Designing a minibinder for the Miro domain

The target is the Miro domain of mitochondrial Rho GTPase 1 from Caenorhabditis briggsae. The site is a patch of strands bearing hydrophobic and charged side chains, bordered by largely polar loops.

Target sequence: RKVFQCLVVGAKDAGKTVFMQSLAGRGMSDVAQIGRRHSPFVINRVKVKEESKYLLLREVDVLSPQDALGSGETSADVVAFLYDVSNPDSFAFCATVYQKYFYRTKTPCVMIATKVEREEVDQRWEIPPEEFCKQFELPKPIKFSSSNIGQSNSPIFEQLAMMAVY

Starting minibinder, 65 residues: MSEEELRRRKEEILERAEEFLEKNKDDIPLVRLVRMVVVILINAYPAGNSDYAQLAIEALEELMQ

The binder's second helix sets Met36, Val39 and Ile40 against target Phe41, while its third helix brings Tyr52 and Leu55 to target Ile43. All structures and outcomes here are computed rather than measured. Each trial makes replacements in the baseline, the best design so far, and they are carried forward only if they improve on it.

Would Arg32His with Glu58Phe help or hurt the interaction with the target?

Result: Neither, really, in the prediction. Binder position 32 loses contact with target Gly72, and Phe58 trades a salt bridge to target Arg45 for a glancing touch on Arg45 and Tyr54. The bridge seems dispensable, though new contacts elsewhere may compensate.

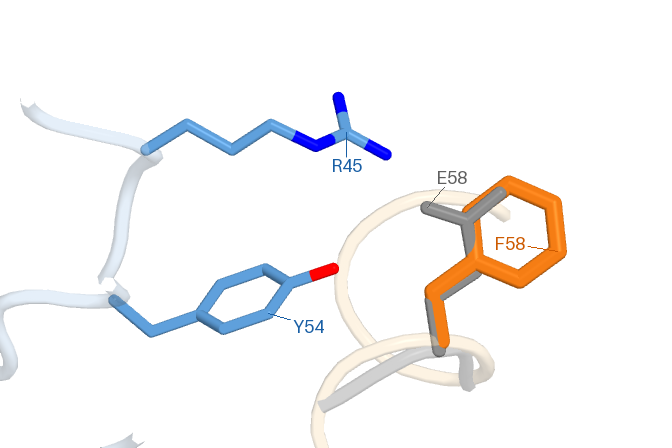
Glu58Phe beside target Arg45 and Tyr54, with the old side chain gray, the new one orange and target residues blue. Throughout, dashed lines are the polar contacts of just the one model drawn; some don't hold up in repeat predictions, and the text doesn't count them.

Do Ala59Leu and Leu63Ile reduce the binder's affinity?

Result: Yes, predicted affinity falls sharply. On the third helix, Leu59 reaches target Ile43 as well as Tyr54, but Ile63 lets go of target Val3, and the binder shifts on the site. Crowding at 59 or a poorly fitting branch at 63 could be responsible.

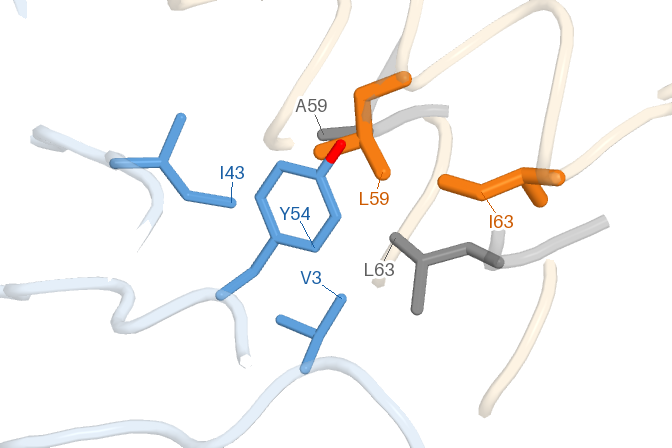
Ala59Leu and Leu63Ile with target Val3, Ile43 and Tyr54.

Rank Pro29Tyr with Arg32Asp against the baseline: which binds more strongly?

Result: The variant is predicted to be stronger and becomes the baseline. Pro29, on the second helix, has no lasting contact. Tyr29 lies against target Ser75, Ala76 and Asp77, hydrogen bonding to Gln5 and to Asp77, backbone included. Asp32 gives up target Gly72. The tyrosine's hold on this loop is a likely explanation, but the replacements are not tested separately.

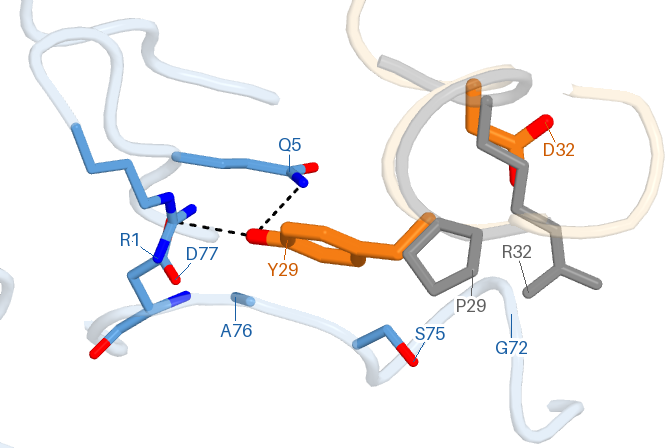
Pro29Tyr and Arg32Asp with target Gln5, Gly72, Ser75, Ala76 and Asp77.

A quick check on Ile40Val with Ala44Tyr: gain, loss or wash?

Result: A predicted wash. The shorter Val40 keeps target Phe41 but loses Val42 and Ile43. A helical turn away, Tyr44 reaches target Ile34, Arg37 and Ser39, which alanine does not. The effects may cancel.

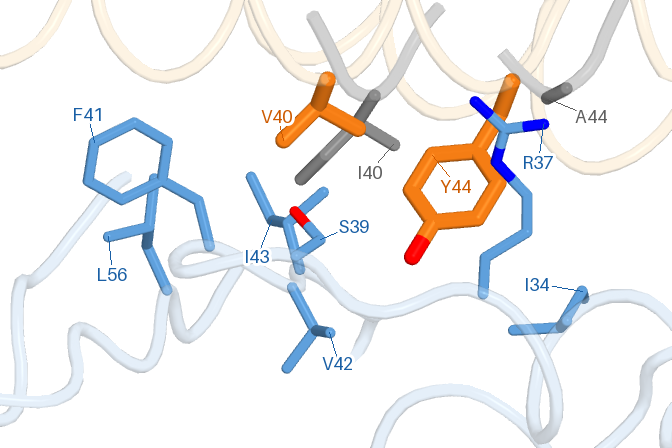
Ile40Val and Ala44Tyr with target Ile34, Arg37, Ser39, Phe41, Val42 and Ile43.

Would Ala44Ser with Tyr52Ile help or hurt?

Result: They hurt predicted binding. Ser44, like alanine, makes no steady contact. Tyr52 rests on target Ile43 and hydrogen bonds to its backbone, whereas Ile52 only grazes target Arg26. An isoleucine side chain cannot make that bond, which may contribute to the loss.

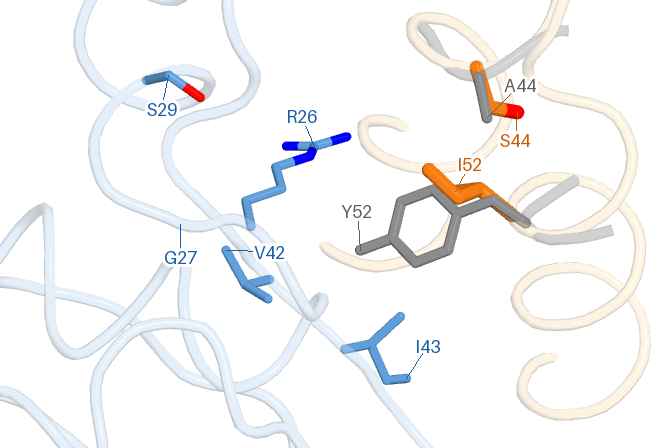
Tyr52Ile and Ala44Ser with target Arg26, Val42 and Ile43.

Do Asn43Leu and Asn49Leu reduce affinity?

Result: No, computed affinity stays about level. Binder position 43 goes from brushing target Ser39 to resting on it, and the previously unengaged loop position 49 just reaches target Arg26. Hydrophobic side chains seem to earn little beside these polar partners.

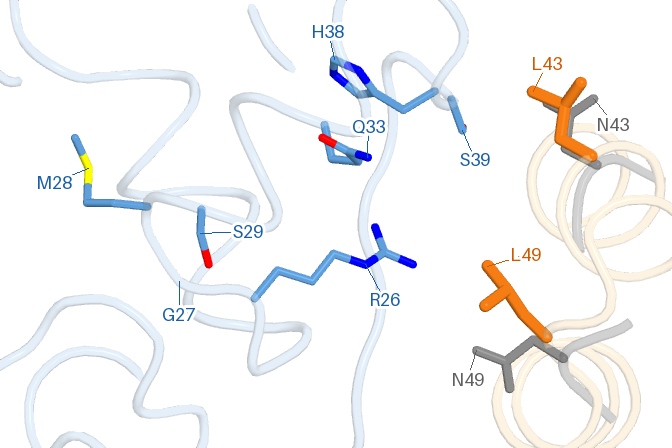
Asn43Leu and Asn49Leu with target Arg26 and Ser39.

Which binds more strongly, the baseline or a variant with Tyr29Glu and Tyr52Asn?

Result: The baseline, by a wide predicted margin. Glu29 exchanges the tyrosine's whole network for a hydrogen bond to target Ser75, and its charge may repel target Asp77. Asn52 leaves target Ile43 to hydrogen bond with Arg26. These polar contacts apparently cannot make up for removing both rings.

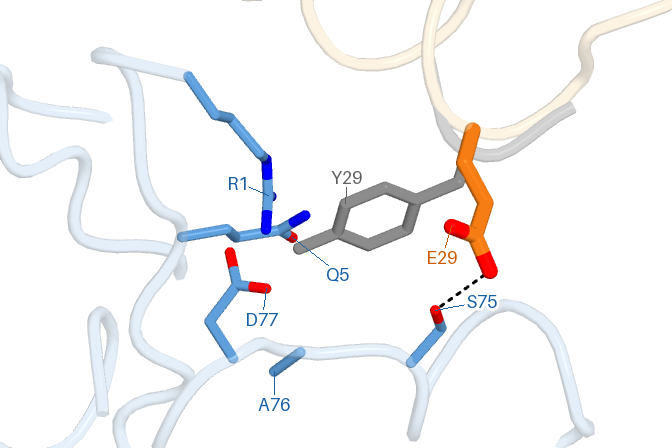
Tyr29Glu with target Gln5, Ser75, Ala76 and Asp77.

Tyr29His with Val39Thr: gain, loss or wash?

Result: A wash, as modelled. His29 touches and hydrogen bonds to target Ser75 alone, while Thr39, shaped much like valine, stays on target Phe41. New contacts from binder Asn49 and Tyr52 to target Met28 may offset the smaller ring's shorter reach.

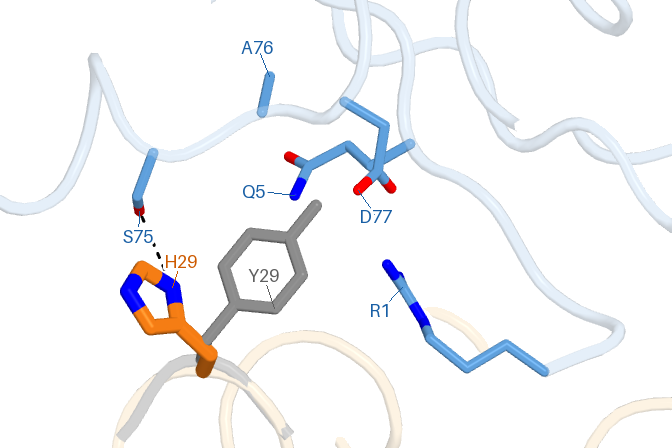
Tyr29His with target Gln5, Ser75, Ala76 and Asp77.

Would Ile28Arg with Asn49Asp help or hurt?

Result: They help predicted binding, and both join the baseline. Asp49 forms a salt bridge with target Arg26, where asparagine has no steady partner. Opposite charges plausibly supply what the earlier leucine could not. Binder position 28 stays off the target before and after, though an indirect contribution is possible.

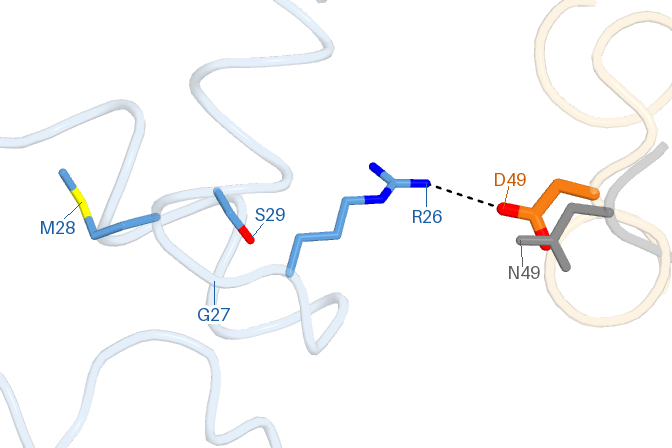
Asn49Asp with target Arg26, Gly27, Met28 and Ser29.

Do Leu33Val and Met36Val reduce affinity?

Result: Yes, they are predicted to reduce it. Val33 still touches target Gln5, and Val36 keeps target Phe41 and Leu56 but falls short of Arg58. Binder Tyr29 also loses its bonds to target Gln5 and the Asp77 backbone. Short, branched side chains seem to fill this stretch poorly, despite a new salt bridge from binder Asp32 to target Arg58.

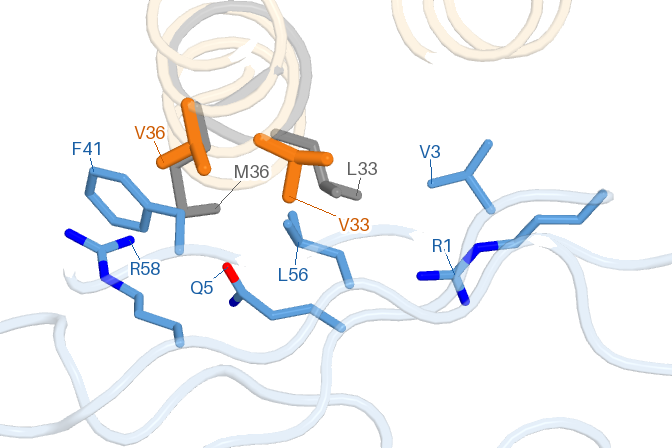
Met36Val and Leu33Val with target Gln5, Phe41, Leu56 and Arg58.

Rank Ile40Trp with Leu55Val against the baseline: which is stronger?

Result: The baseline is expected to bind more strongly. Trp40 adds target Ile34 to its neighbors, and Val55 retains leucine's partners, target Ile43, Asn44, Arg45 and Tyr54. However, binder Tyr52 loses its packing and backbone bond with target Ile43, perhaps displaced by the bulky tryptophan.

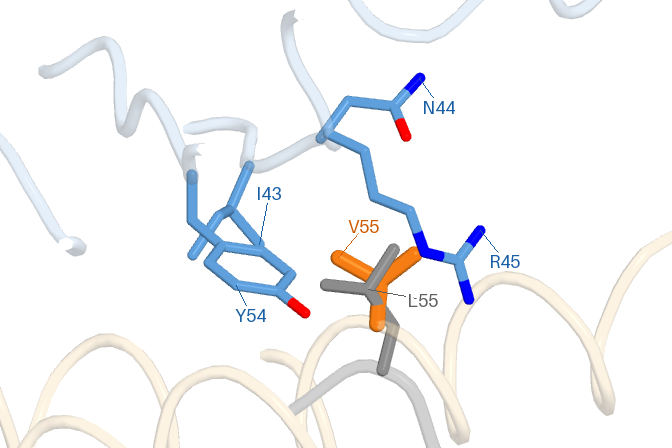
Leu55Val with target Ile43, Asn44, Arg45 and Tyr54.

A quick check on Glu3Pro with Tyr29Phe: gain, loss or wash?

Result: A computed wash. Binder position 3, in the first helix, stays off the target. Phe29 loses the tyrosine's hydrogen bonds but still lies on target Ser75, Ala76 and Asp77, suggesting that the ring matters more than its hydroxyl.

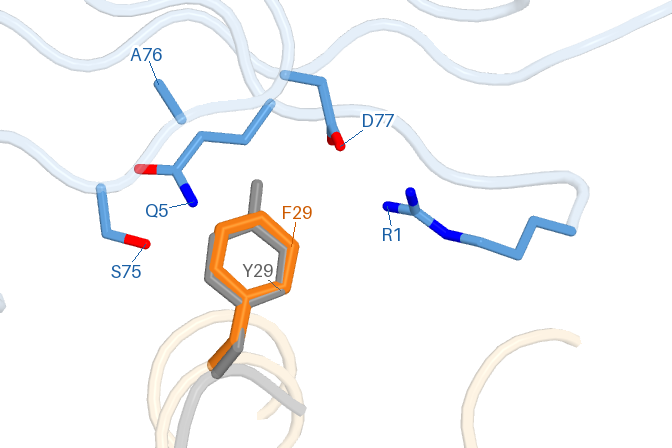
Tyr29Phe with target Gln5, Ser75, Ala76 and Asp77.

Would Met36Tyr with Val39Tyr help or hurt?

Result: Neither, by prediction. Tyr36 spans target Phe41, Leu56 and Arg58 just as methionine does, and Tyr39 keeps target Phe41 while adding Ser39. There seems to be room for rings here, but no clear reward.

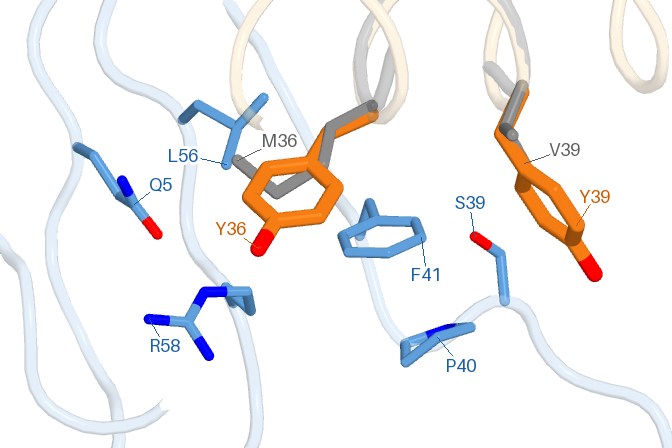
Met36Tyr and Val39Tyr with target Ser39, Phe41, Leu56 and Arg58.

Do Val39Met and Glu62Val reduce affinity?

Result: No, modelled affinity is about unchanged. Met39 stays on target Phe41 and Val62 on target Lys2. Glu62 touches that lysine without a salt bridge, which may be why its charge is not missed.

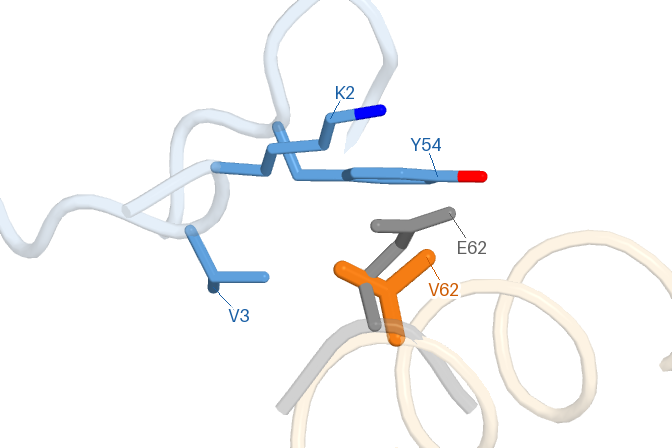
Glu62Val with target Lys2, Val3 and Tyr54.

Which binds more strongly, the baseline or a variant with Leu33Asn and Glu58Leu?

Result: Neither; the predictions look equivalent. Asn33 turns packing against target Gln5 into a hydrogen bond and also touches Leu56. Leu58 gives up the salt bridge to target Arg45, which again appears nonessential.

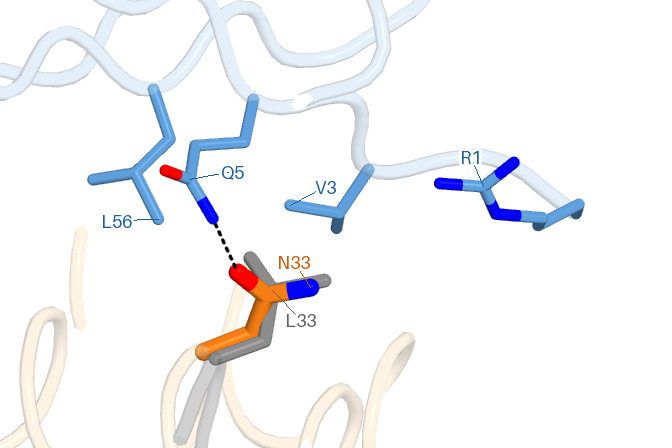
Leu33Asn with target Val3, Gln5 and Leu56.

Met36Ile with Leu55Gln: gain, loss or wash?

Result: A large predicted loss. Ile36, like valine, misses target Arg58. Gln55 hydrogen bonds to target Asn44 and the Arg45 backbone but abandons Ile43 and Tyr54. Lost reach at 36 and a polar group in a hydrophobic spot could both be costly.

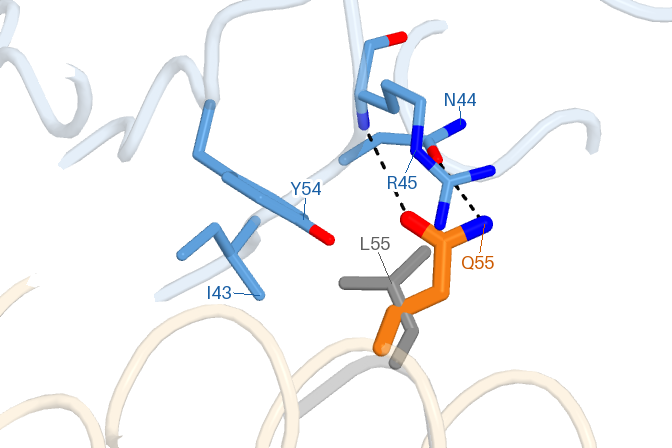
Leu55Gln with target Ile43, Asn44, Arg45 and Tyr54.

Would Leu33Met with Val34Ile help or hurt?

Result: They help predicted binding slightly, and both are kept. The longer, flexible Met33 holds target Gln5 and extends to Leu56, which binder Val37 now touches too. Position 34 has no steady contact either way, so better coverage of target Leu56 may explain the small gain.

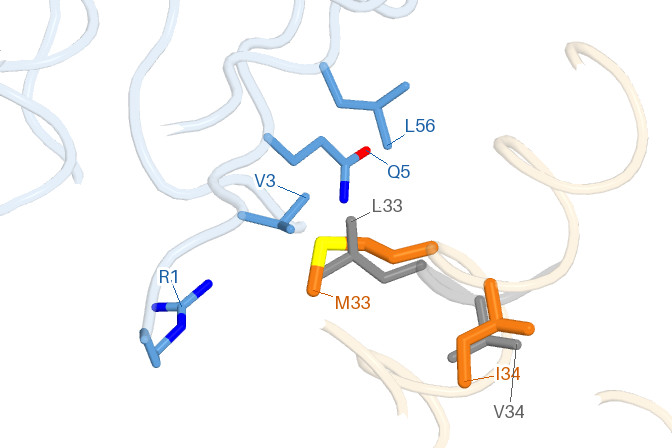
Leu33Met and Val34Ile with target Val3, Gln5 and Leu56.

The best design overall carries Ile28Arg, Pro29Tyr, Arg32Asp, Leu33Met, Val34Ile and Asn49Asp. It is predicted to bind far better than the start, with a confidently modelled interface.

Final sequence: MSEEELRRRKEEILERAEEFLEKNKDDRYLVDMIRMVVVILINAYPAGDSDYAQLAIEALEELMQ

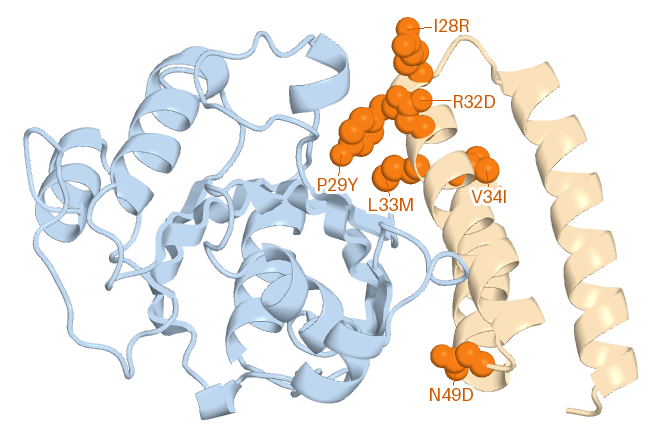
The final complex, with the target pale blue, the binder pale orange and side chains that differ from the start as orange spheres.

What does this target want from a binder? Because the replacements come in pairs, preferences at single positions are inferences. At the center, the predictions favor well-fitted hydrophobic packing: Met33 on target Gln5 and Leu56, a long side chain such as methionine or tyrosine at 36 reaching target Phe41 and Arg58, Ile40 on target Phe41 to Ile43, and Leu55 on target Ile43 and Tyr54. Around that center, they favor Tyr52 bonded to the target's Ile43 backbone, an aromatic ring at 29 against the target's Ser75 loop, and aspartate at 49 facing target Arg26.

Binder positions 39, 58 and 62 look tolerant. The predictions argue against short, branched residues at 36, a polar residue at 55, removing or dislodging Tyr52, and enlarging Ala59 while changing Leu63.